# Designing a minibinder for a Nocardioides SRPBCC protein

The target is an SRPBCC domain-containing protein from an unclassified Nocardioides.

Target sequence: METSTASARVQVSASPAQVWRALTEPEQIKSYFFGAEVDTTWEPGSPITWRGEYDGRSFEDKGEVLEVAPEQLLVVTHYSPLTGRPDTPENYHRVAWRLEDDGDHTDVTVEQSLTGGEDEAPARENWTNVLRQLKEHVERG

Starting binder: NEESEEEYERKLQFGMYILNQYNQGAMTKEGFIELFKEIFDDDDDDDDDDVDDLIKKLKKKIKEFKKKKKKKKK

Every structure and every effect on binding described here comes from computation, not experiment.

## The middle of the binder's first helix

Swap in M16L and the binder ends up weaker in the prediction. The replacement trades a flexible side chain in helix 1 for a branched one. Neither version settles into a reliable position on the target, so contacts cannot explain the drop. The starting design remains the parent, the design on which the next candidate is built.

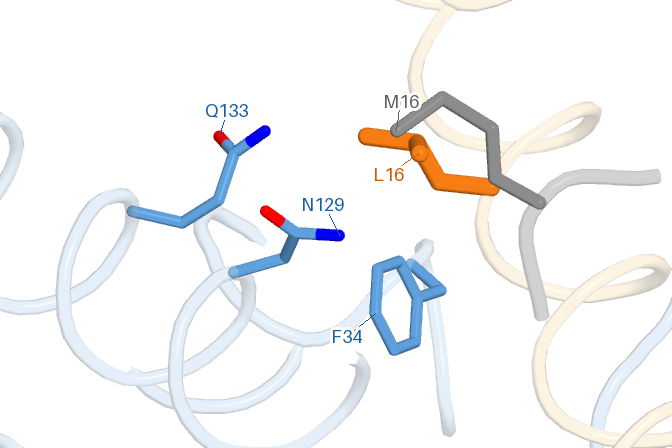
M16L near the target's Phe34, Asn129 and Gln133, with the old side chain gray, the new one orange and target residues blue. In every panel, a dashed line is a polar contact in that particular model; the discussion ignores those that don't recur across predictions.

Q13N+N20M is worth a look, because it improves predicted binding. The binder now has a defined pose, with Asn13 against the target's Phe34. Met20 lies against the target's Phe34, Asn126 and Trp127, and its backbone hydrogen-bonds to Asn126. Methionine plausibly suits these aromatic neighbours better than polar asparagine, although the replacements cannot be credited separately. This candidate becomes the parent.

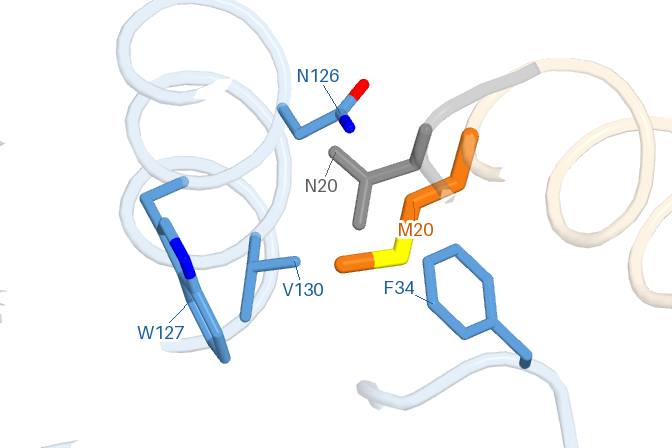
N20M with the target's Phe34, Asn126, Trp127 and Val130.

## The binder's loops

Next is Q21A+A26G, probably tighter than the parent according to the model. At binder position 21 in helix 1, glutamine only grazes the target's Ser80 and Thr83, whereas alanine sits against Leu82. In the following loop, Ala26 rests on Thr83, while glycine merely brushes Thr83 and Arg85. The binder's Tyr17 also gives up its Ser80 hydrogen bond and Leu82 contact. Smaller side chains may let this region seat better, and both replacements are kept.

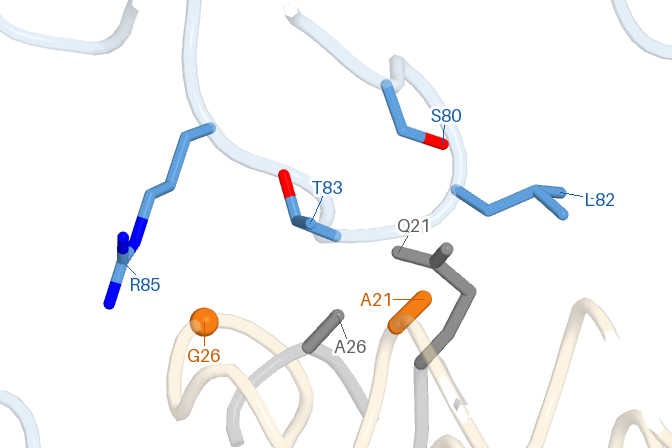
Q21A+A26G with the target's Ser80, Leu82, Thr83 and Arg85.

Swap in E3V and predicted binding ends up much like the parent's. Glu3, in the binder's N-terminal loop, hydrogen-bonds to the target's Tyr54, while valine finds no lasting partner. That bond seems to be worth little, as is common where water competes for polar groups. The parent stays.

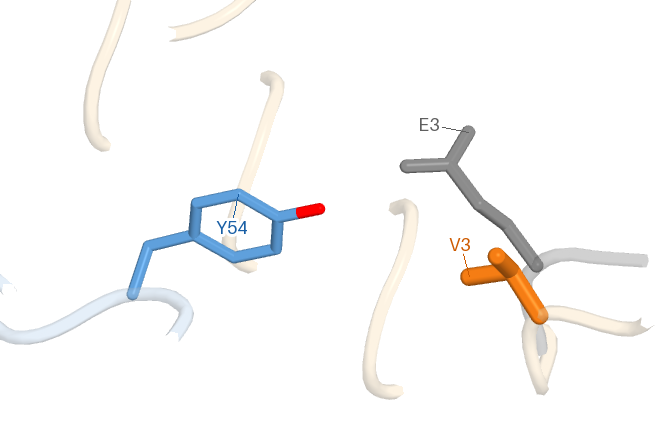
E3V beside the target's Tyr54.

M27R deserves a look, because it doesn't move predicted binding. The binder's loop residue Met27 touches the target's Leu82 and shares a backbone-to-backbone hydrogen bond with Thr83. Arginine instead hydrogen-bonds to the backbone of Leu82. One kind of contact may offset the other, and methionine is retained.

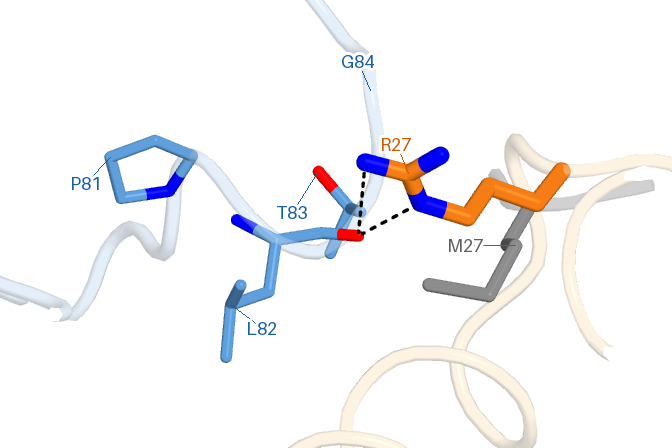
M27R beside the target's Leu82 and Thr83.

## The face toward the target's Tyr54 and Phe59

Consider F14W, probably indistinguishable from the parent in the model. Phe14, in the binder's first helix, lies across the target's strand residues Glu53, Tyr54, Arg57 and Phe59. Tryptophan exchanges Glu53 for Ser58 and keeps the rest. The larger ring apparently adds nothing useful and is not adopted.

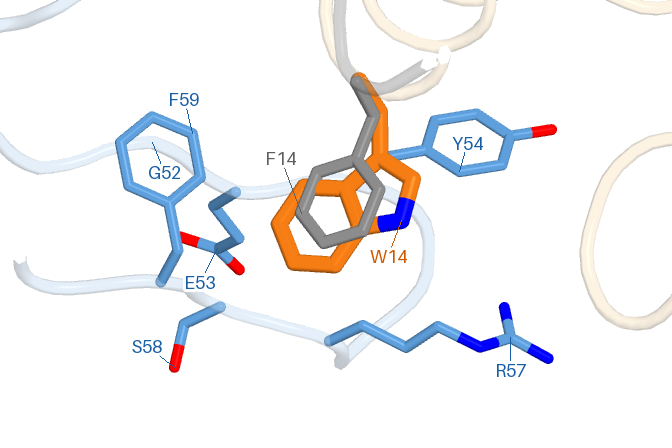
F14W with the target's Glu53, Tyr54, Arg57, Ser58 and Phe59.

With K11S+F14Y, the binder is again predicted to bind like the parent. Ser11 touches the target's Tyr54 as lysine does, and Tyr14 keeps phenylalanine's contacts except Glu53. Elsewhere, the binder's Glu3 loses its bond to Tyr54, Ile39 leaves Arg57, and Glu7 approaches the target's similarly charged Asp55. This face seems to tolerate some rearrangement, and the parent is unchanged.

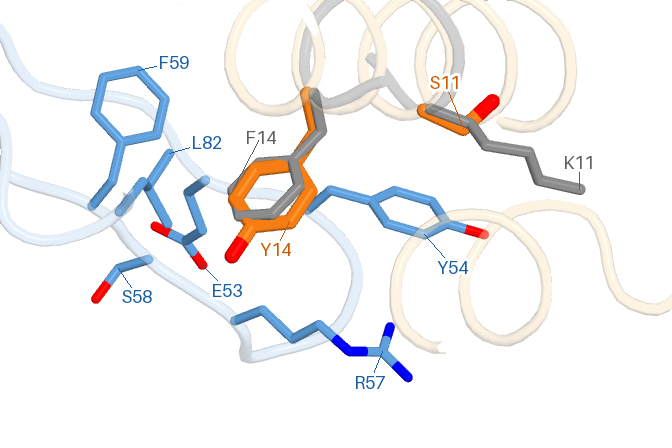
K11S+F14Y with the target's Glu53, Tyr54, Arg57 and Phe59.

F14V is worth examining, because it leaves predicted binding about where it was. Valine no longer reaches the target's Glu53 or Arg57, and the binder's Lys59 loses a salt bridge to the target's Glu125. Every side chain tried at position 14 touches the target's Tyr54 and Phe59, which suggests that modest hydrophobic contact there is enough. Phe14 stays.

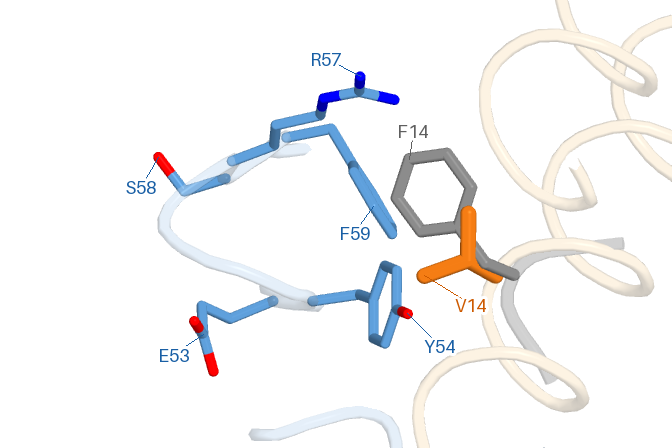
F14V with the target's Tyr54, Arg57 and Phe59.

Now Y17I, which the model rates as probably tighter than the parent. Tyr17, about a turn further along helix 1, contacts the target's Phe59, while isoleucine contacts both Phe59 and Phe34. A compact, wholly nonpolar side chain likely fits between these rings better than tyrosine, whose hydroxyl has already lost its Ser80 partner. Ile17 is carried forward.

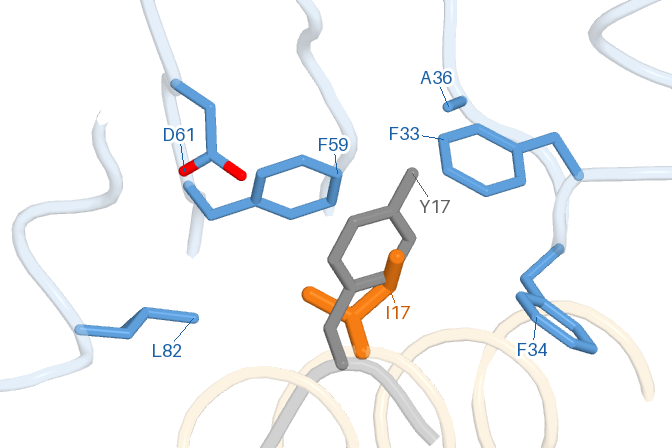
Y17I with the target's Phe34 and Phe59.

## Helix 1 and the loop that follows it

Swap in M16Y+M27Q and the result is a weaker predicted binder. Tyr16 keeps methionine's contact with the target's Phe34, and also touches and hydrogen-bonds to Asn129. Gln27 bonds to the backbone of Leu82 and rests on Thr83, in place of methionine's Leu82 contact and backbone bond with Thr83. The binder's Gly25 gains a backbone bond to Arg85. These contacts do not explain the decline, and neither replacement can be singled out. Both are dropped.

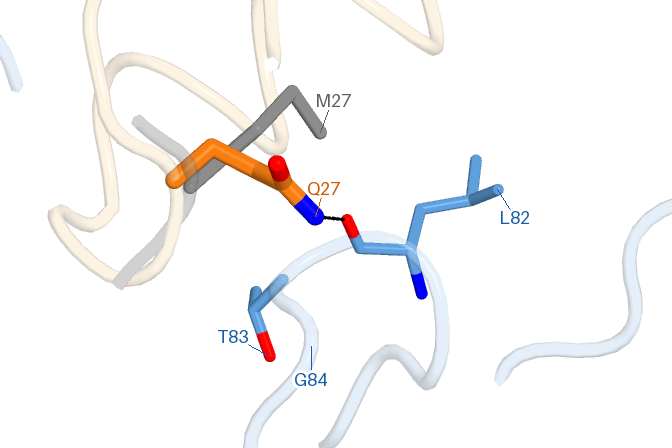
M27Q beside the target's Leu82, Thr83 and Gly84.

Q24M merits attention, because it greatly impairs predicted binding. Gln24, at the end of the binder's first helix, hydrogen-bonds to the target's Gln112 and, through its backbone, to Arg85. Methionine instead lies against His78, His93 and Gln112, with a backbone bond to His93.

The effects spread along the helix. The binder's Ile17 and Met20 leave the target's Phe34, while Glu9 and Leu12 move onto it. Met20 also loses its Asn126 bond and picks up Trp127. Glutamine's amide probably holds the helix in register by bonding within this polar site, which methionine's side chain cannot do. Gln24 is kept.

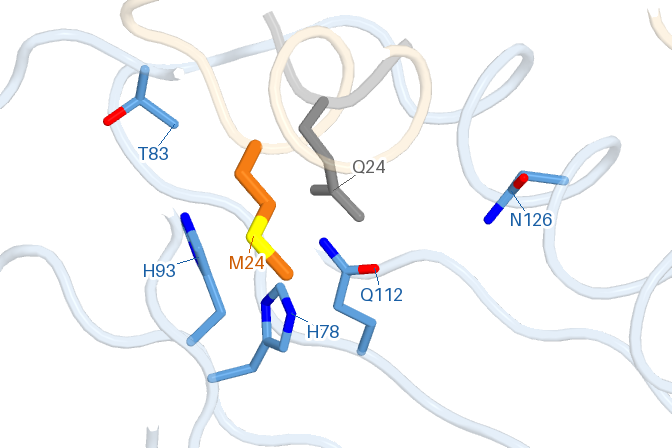
Q24M with the target's His78, His93 and Gln112.

Take G26S, probably far looser than the parent in the prediction. Glycine lightly touches the target's Thr83 and Arg85, whereas serine presses against Thr83. The binder's Gln24 loses its backbone bond to Arg85, and Met27 loses both its Leu82 contact and its backbone bond with Thr83. The loop may need glycine's flexibility or lack of bulk, which also fits the earlier gain when Ala26 was replaced alongside Gln21. Gly26 stays.

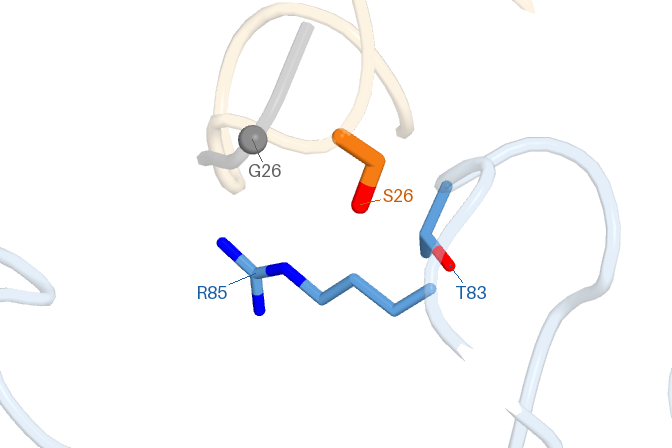
G26S beside the target's Thr83 and Arg85.

Introduce N23Q and the binder ends up stronger in the model. Both side chains, near the end of helix 1, lie against the target's helical residues Pro122 and Asn126. Asparagine hydrogen-bonds to Asn126, while Gln23 instead shares a backbone-to-backbone bond with Ala123.

Next door, the binder's Gln24 gains a hydrogen bond to the target's His78, plus a backbone bond and close contact with Gln112, while releasing Arg85. Met20 loses its backbone bond to Asn126, and Ala21 leaves Leu82. The longer side chain may reseat the helix so that Gln24 fits its polar site better. This candidate becomes the parent.

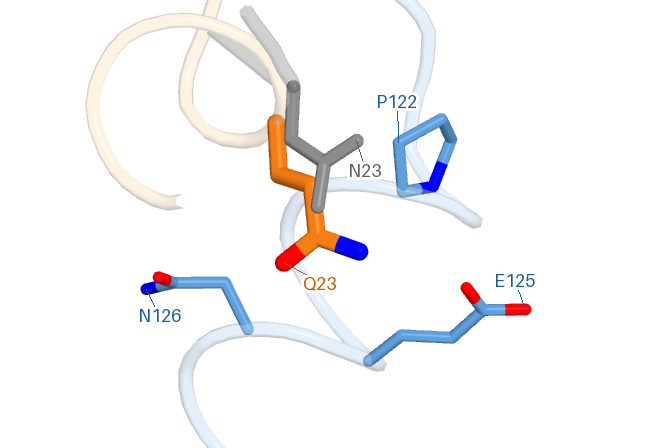
N23Q with the target's Pro122, Glu125 and Asn126.

## Along helix 1 and out to helix 3

K11R is worth a look, because it doesn't shift predicted binding. Lysine and arginine at this helix 1 position both rest on the target's Tyr54. Serine does so too in the earlier pair, so the position appears undemanding. Lys11 remains.

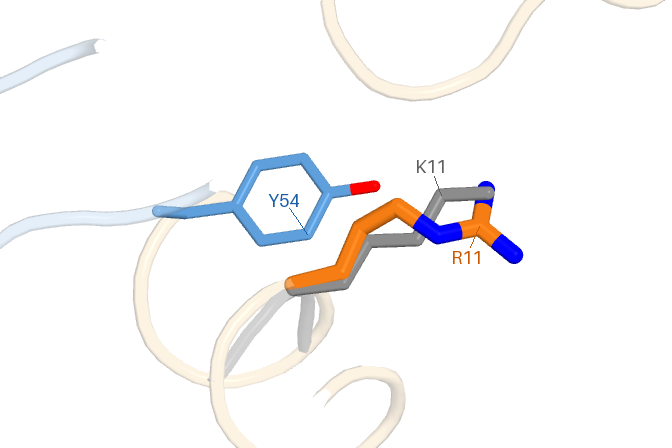
K11R beside the target's Tyr54.

Then comes K59Y, probably indistinguishable from the parent by prediction. The binder's Lys59, in helix 3, has no stable target contact in this parent, while tyrosine reaches the target's Asn129. A ring touching a polar side chain here seems to offer little, and it is not kept.

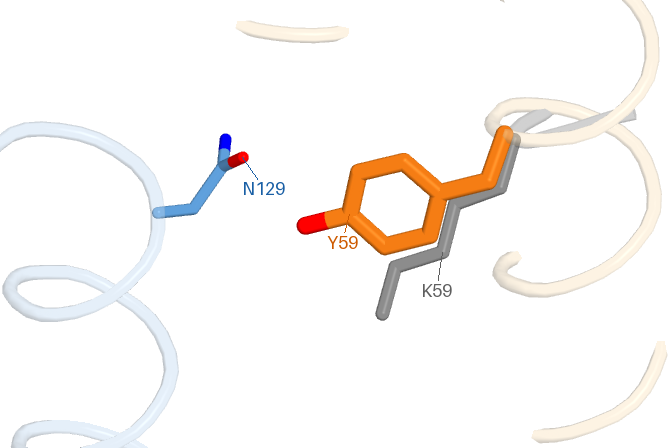
K59Y beside the target's Asn129.

Swap in N13W+I17G and the binder ends up far weaker in the prediction. In the parent, Asn13 touches the target's Phe34 and Ile17 bridges Phe34 and Phe59, but this candidate has no reliable pose. Tryptophan may crowd the site, while glycine removes the hydrophobic bridge and tends to destabilize helices. Either or both could be responsible, and the parent stands.

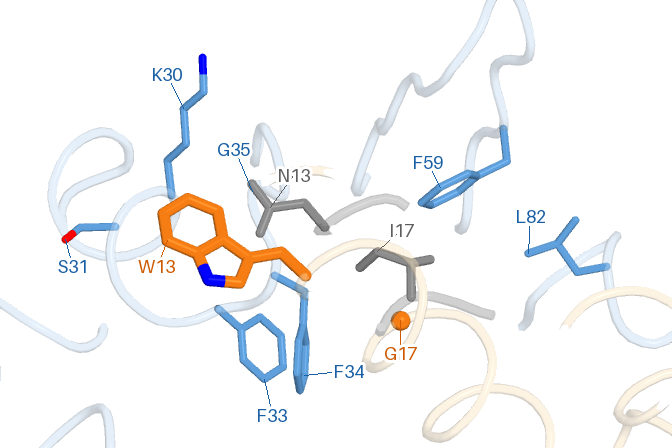
N13W+I17G with the target's Phe33, Phe34 and Phe59.

R10K deserves attention, because it leaves predicted binding essentially unchanged. Arg10, in the binder's first helix, only skims the target's Glu53 and Tyr54. Lysine forms a salt bridge with Glu53 and lies against Tyr54. The cost of pulling charged groups out of water may cancel the benefit, and Arg10 is retained.

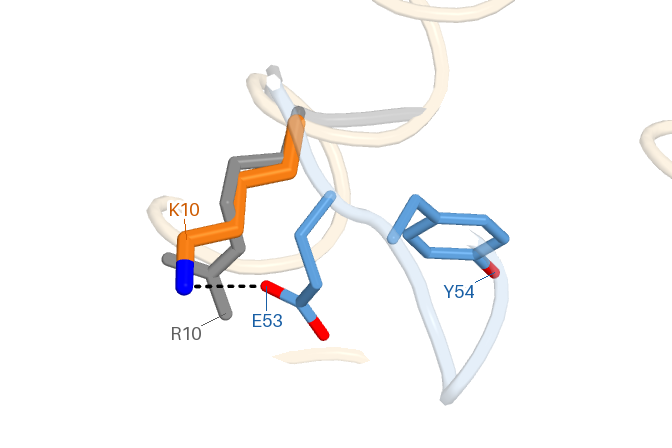
R10K with the target's Glu53 and Tyr54.

## What this target wants from a binder

The best design is the N23Q candidate, which also carries Q13N+N20M, Q21A+A26G and Y17I. It has a confidently modelled interface and is predicted to bind far better than the start.

Final binder: NEESEEEYERKLNFGMIILMAYQQGGMTKEGFIELFKEIFDDDDDDDDDDVDDLIKKLKKKIKEFKKKKKKKKK

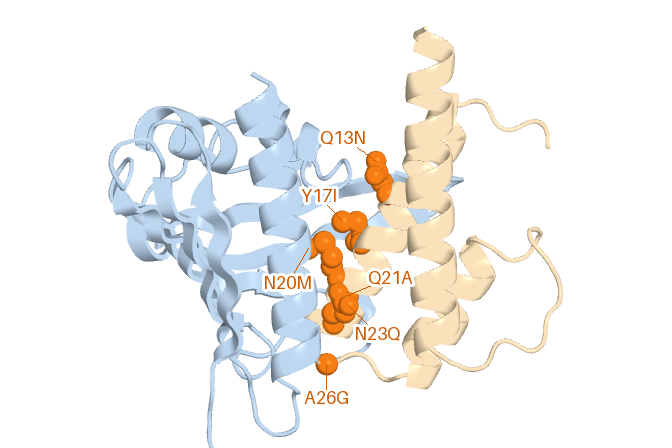
The final complex, with the target pale blue, the binder pale orange and side chains that differ from the start as orange spheres.

The predictions favor a binder whose first helix presents nonpolar side chains to the target's aromatic residues. Ile17 bridges the target's Phe34 and Phe59, and Met20 meets Phe33, Phe34, Asn126 and Val130. The binder's Asn13 and Met16 also flank Phe34. Position 14 needs only to cover the target's Tyr54 and Phe59, and accepts valine or an aromatic ring.

At the end of that helix, the predictions favor polar side chains: Gln23 against the target's Pro122 and Asn126, and Gln24 bonding with His78, His93 and Gln112. They also favor a small residue at binder position 21, though it was never tested alone, and glycine at 26 beside the target's Thr83 and Arg85.

The computed results argue against methionine at 24, serine at 26, and tryptophan at 13 combined with glycine at 17. Both candidates that replace Met16 also fare worse. The replacements tried at binder positions 3, 10, 11 and 59 make little predicted difference, so an extra contact at those sites is not enough reason to choose a residue.